Designing an antibody against a nickel-type superoxide dismutase maturation protease

The binder, an antibody Fv, covered a patch of loops, strands and helices on the nickel-type superoxide dismutase maturation protease of an unclassified Streptomyces. This surface mixed charged and hydrophobic side chains with exposed backbone.

Target sequence: MTDQGRETRAPLGMAEVTGPSMVPTLLHGDQLLVHYGAELRPGDVAVLRHPLQQDLLIVKRLIERREGGWWVLGDNAHAEGVDSRAFGTVPEDLLLGRVRARYRPITRGRQRSAAVLLSWLASAVRPVLADRAVSRRLRAR

Starting design: VH: EVQLVESGGGLVQPGGSLRLSCAASGFTISDYQMSWVRQAPGKGLEWVASIDPKYGITDYADSVKGRFTISADTSKNTAYLQMNSLRAEDTAVYYCARLKSAGGAFDLWGQGTLVTVSS VL: DIQMTQSPSSLSASVGDRVTITCRASQDIYSFLAWYQQKPGKAPKLLIYSASSLQSGVPSRFSGSGSGTDFTLTISSLQPEDFATYYCQQGYSTRKTFGQGTKVEIK

All structures and binding effects described here were predicted computationally, and none was measured at the bench. Numbering is sequential along each chain. Binder residues are marked heavy or light, and all others belong to the target.

1. The first round changed heavy L to Y at position 99 and light K to N at position 96. The leucine had grazed R85 through G88, and the lysine had hydrogen-bonded to A86's backbone. Predicted affinity fell sharply, so the starting design remained the parent. No reliable pose emerged, leaving crowding or a lost bond as guesses.

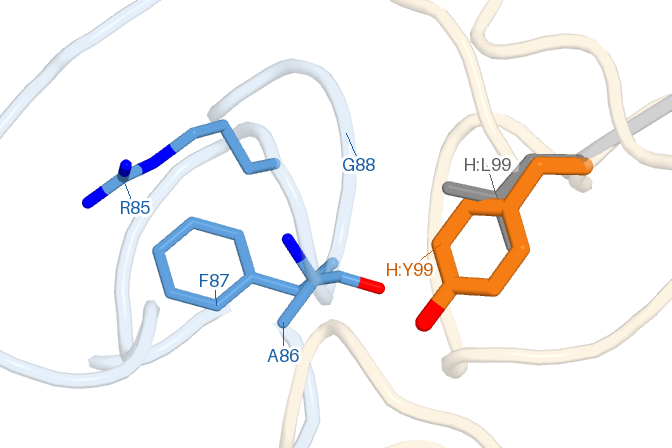
Heavy L to Y at position 99 is overlaid on the parent's pose near R85 through G88, with the old side chain gray, the new orange and target residues blue. In every panel, a dashed line is a polar contact in that particular model; only those that persist from model to model count as bonds in the text.

2. Heavy Q to L at position 33 came with light K to R at position 96. The glutamine had hydrogen-bonded to the backbone of S84 and R85, the lysine to that of A86. The modelled interface improved, and both edits were kept. Leucine only brushed W71 and R85, while arginine bonded to the backbone of both R85 and A86, perhaps offsetting the glutamine's lost bonds.

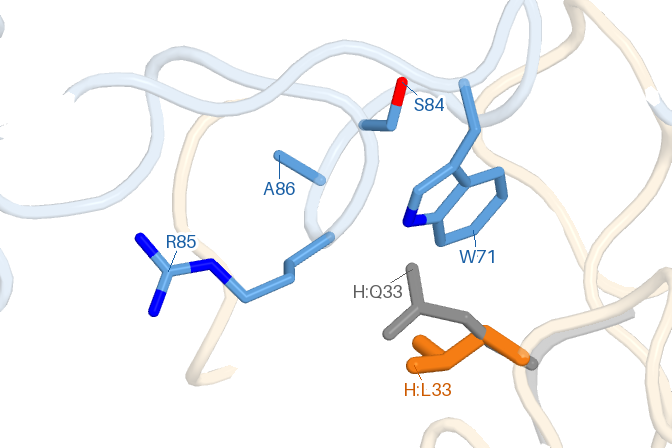
Heavy Q to L at position 33 is shown with W71, S84, R85 and A86.

3. Next came heavy S to Y at position 30 and heavy K to H at position 54. The serine had skimmed R66, and the lysine had formed a salt bridge with E64, close to the like-charged R139. The modelled interface deteriorated badly, and the parent stood. The pose was uncertain, but a shorter, mostly neutral histidine would probably lose that bridge.

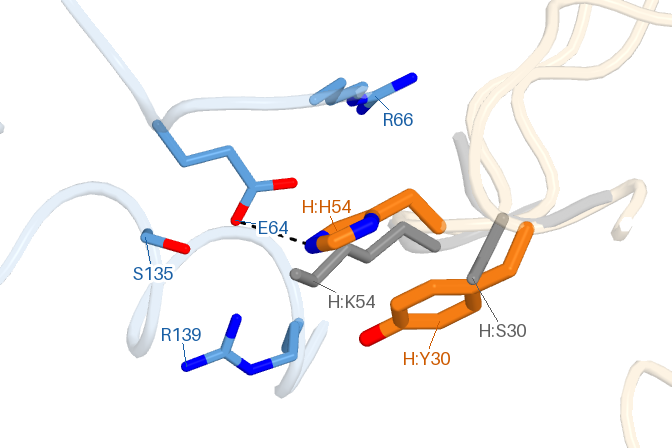
Heavy K to H at position 54 and S to Y at position 30 appear with E64, R66 and R139.

4. This round paired light Y to F at position 92 with light S to R at position 93. The tyrosine had grazed G81 and A86, while the serine had no consistent partner. Predicted affinity fell steeply, and both edits were dropped. Phenylalanine rested against V82 and arginine hydrogen-bonded to E80's backbone, contacts that did not explain the loss.

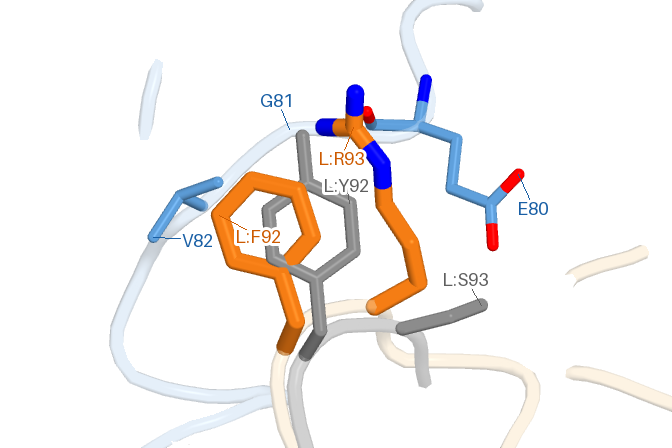
Light Y to F at position 92 and S to R at position 93 appear with E80, G81 and V82.

5. Heavy Y to N at position 32 and light Y to Q at position 30 replaced rings lying against E67 and Q53, respectively. The modelled interface deteriorated greatly, leaving the parent in place. Asparagine scarcely reached R66, and glutamine only skimmed Q53 and L56, suggesting that the smaller amides could not reproduce the aromatic packing.

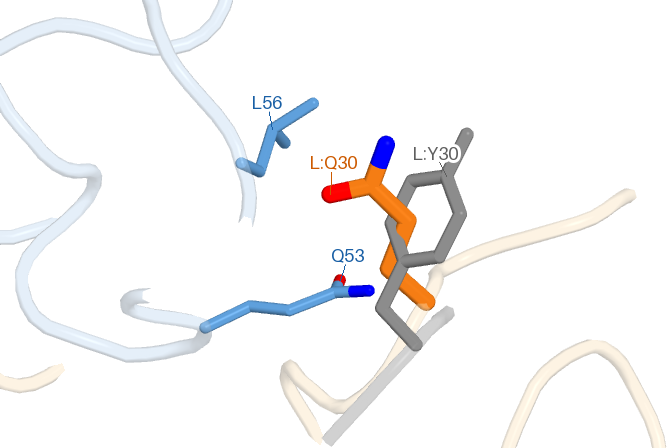
Light Y to Q at position 30 is shown with Q53 and L56.

6. Heavy S to H at position 101 accompanied light S to G at position 93. The heavy serine had hydrogen-bonded to E67's backbone, and the light one had no lasting contact. Predicted affinity rose sharply, making this the parent. Histidine kept that bond and added packing and a hydrogen bond with T89, while glycine grazed G81 and A86. Heavy A102 also gained a backbone bond to F87. The polar ring plausibly helped by spanning two target segments, although neither edit was tested alone.

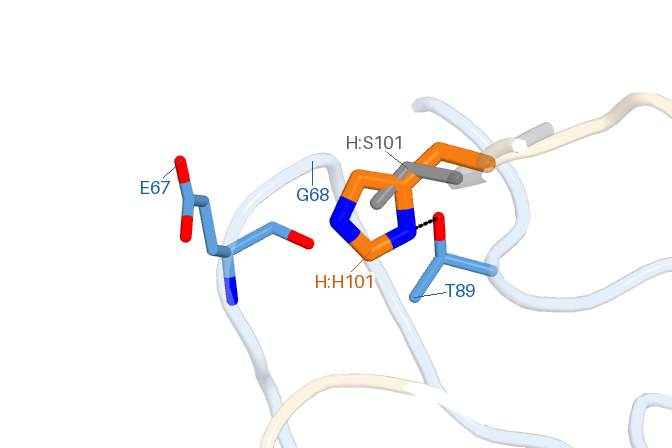
Heavy S to H at position 101 is shown with E67, G68 and T89.

7. The next edits were heavy L to I at position 33 and heavy A to Y at position 102. The leucine had leaned on R85, while the alanine had touched P91 and made backbone bonds with F87 and T89. Predicted affinity fell far below the parent's, and neither was kept. Isoleucine packed against W71 instead, and tyrosine reached P51 but lost the T89 bond. Its bulk may have displaced the loop.

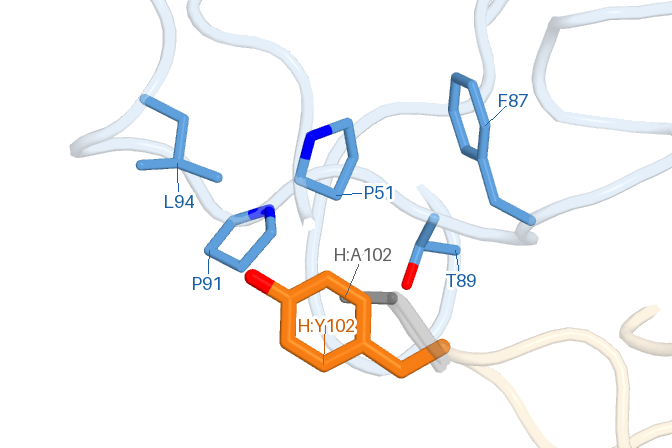
Heavy A to Y at position 102 is shown with P51, F87, T89 and P91.

8. Heavy T to L at position 58 was tried with light S to L at position 50. The threonine had no regular target contact, whereas the serine had sat against L52. The modelled interface deteriorated severely, and the parent stayed. Without a trustworthy pose, crowding near L52 was only a possibility.

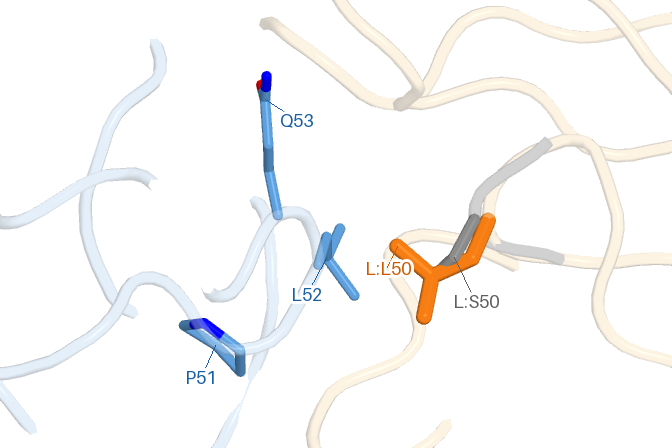
Light S to L at position 50 is shown with P51, L52 and Q53.

9. This round made heavy S to A at position 30 and heavy Y to I at position 32. The serine's backbone had bonded to R66, and the tyrosine had brushed R66 and E67. A large fall in predicted affinity ruled out the pair. Both replacements merely grazed R66, and heavy D31 stopped packing against E67, suggesting that the loop had loosened.

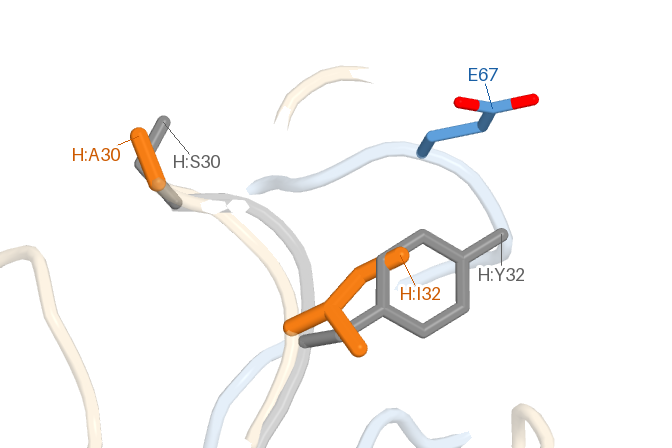
Heavy S to A at position 30 and Y to I at position 32 appear with E67.

10. Heavy A to V at position 102 joined light G to W at position 91. The alanine had engaged F87, T89 and P91, while the glycine had skimmed L52 and A86. The modelled interface deteriorated markedly, and both were discarded. No dependable pose remained, possibly because one or both larger side chains lacked room.

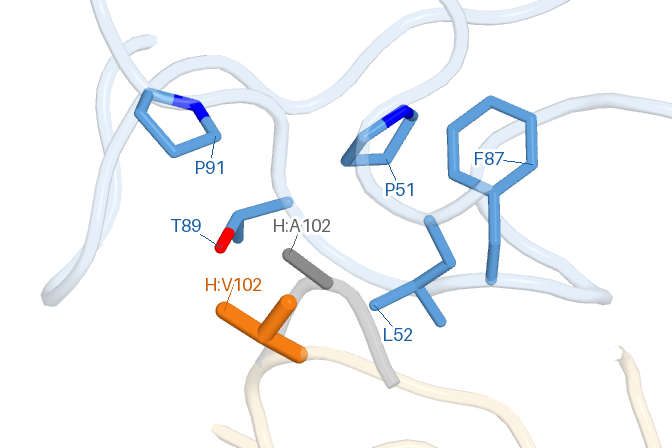
Heavy A to V at position 102 is shown with F87, T89 and P91.

11. Next were heavy L to F at position 33 and light F to Y at position 32. The old residues had packed against R85 and against H50, L52 and L56, respectively. Predicted affinity fell heavily, so the parent held. Heavy F33 added W71 packing, and light Y32 hydrogen-bonded to H50 but left L56. Light S31 lost its bonds to Q53, so disruption along this loop may have outweighed the gains.

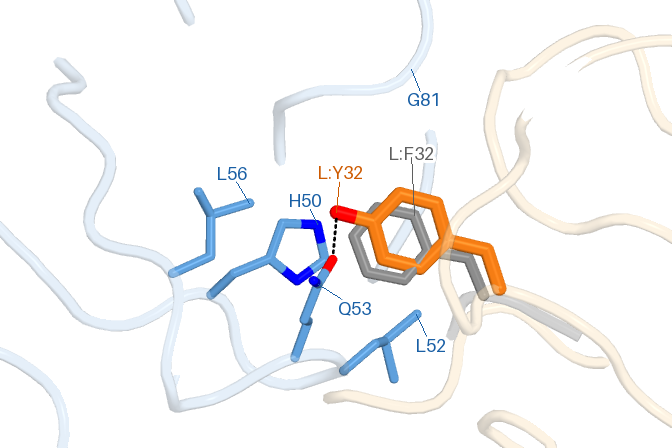
Light F to Y at position 32 is shown with H50, L52, Q53 and L56.

12. Heavy D to T at position 31 came with heavy T to Y at position 58. The aspartate had lain against E67 despite their like charges, and the threonine had no stable partner. The modelled interface deteriorated greatly, and neither edit survived. Heavy T31 only brushed R66, heavy Y58 found no steady contact, and heavy S30 lost its R66 bond. Lost contacts perhaps cost more than relieving the repulsion saved.

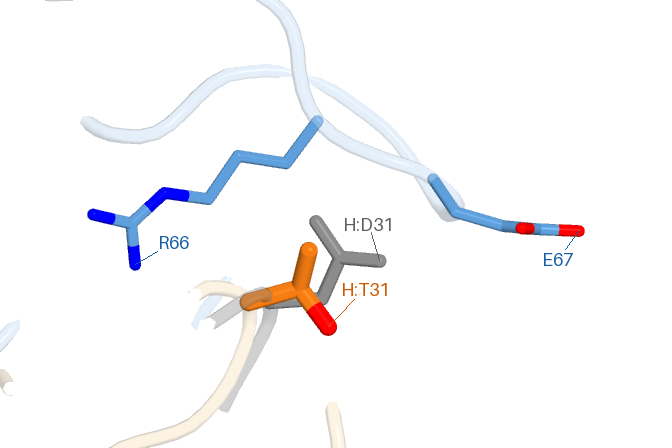
Heavy D to T at position 31 is shown with R66 and E67.

13. This round combined light G to V at position 91 with light R to K at position 96. The glycine had grazed L52 and A86, and the arginine had bonded to the backbone of R85 and A86. Predicted affinity rose, and both edits were carried forward. Valine touched the same residues faintly, and lysine kept only the A86 bond. The benefit may have been indirect, since light T94 gained backbone bonds with E80 and G81.

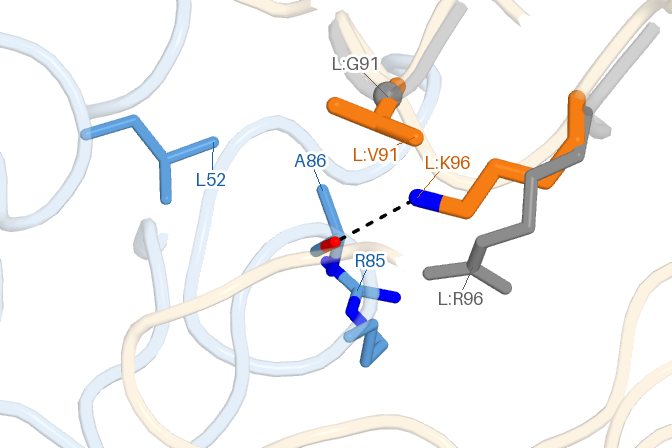
Light G to V at position 91 and R to K at position 96 appear with L52, R85 and A86.

14. Heavy G to I at position 103 accompanied light Y to R at position 92. The glycine had shared a backbone bond with F87, and the tyrosine had rested on V82. Predicted affinity was essentially unchanged, and the parent was retained. Both contacts became faint, but new packing of light F32 against Q53 and light K96 against A86 may have compensated.

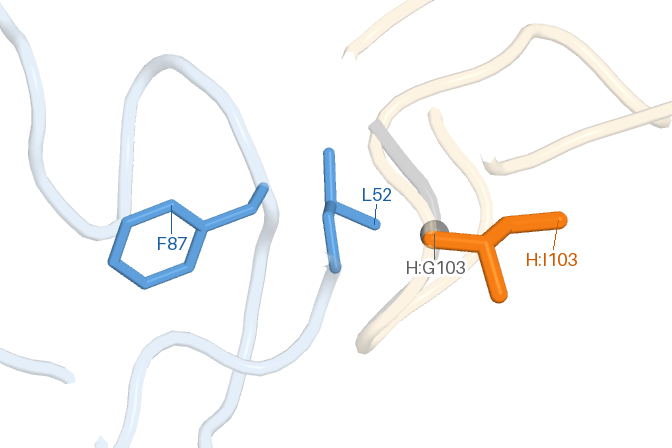
Heavy G to I at position 103 is shown with L52 and F87.

The best design came from round 13 and differed from the start by heavy L33, heavy H101, light V91 and light G93. Its interface was confidently modelled, with predicted affinity far above the start's.

Final design: VH: EVQLVESGGGLVQPGGSLRLSCAASGFTISDYLMSWVRQAPGKGLEWVASIDPKYGITDYADSVKGRFTISADTSKNTAYLQMNSLRAEDTAVYYCARLKHAGGAFDLWGQGTLVTVSS VL: DIQMTQSPSSLSASVGDRVTITCRASQDIYSFLAWYQQKPGKAPKLLIYSASSLQSGVPSRFSGSGSGTDFTLTISSLQPEDFATYYCQQVYGTRKTFGQGTKVEIK

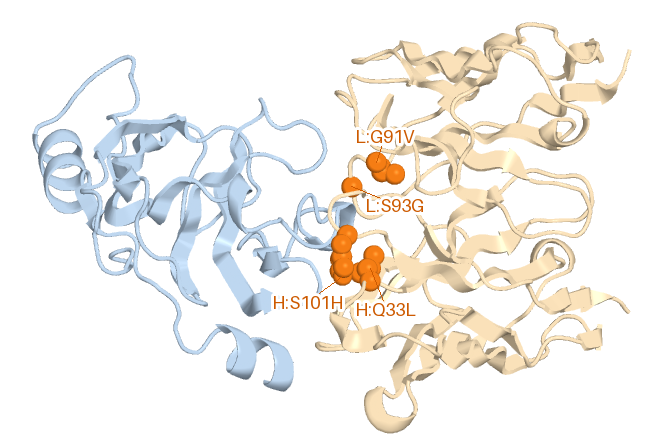
The whole final complex shows the target in pale blue, the binder in pale orange and side chains that differ from the start as orange spheres.

Overall, the predictions favored hydrogen bonds to the target's exposed backbone: a polar ring at heavy 101 spanning E67 and T89, a small alanine at heavy 102 beside F87, and a long cationic donor at light 96 reaching A86. They also favored designs retaining salt bridges from heavy D52 to R66 and heavy K54 to E64, leucine at heavy 33 against R85, and aromatic packing by heavy Y32, light Y30 and light F32. Heavy Y55 lay across I63, E64, L138 and R139 but was never varied.

The predictions disfavored pairs of edits that enlarged heavy 102, placed tryptophan at light 91 or altered heavy 30 to 32, even when a charge repulsion was removed. Because every round changed two residues, each preference at a single position remained an inference.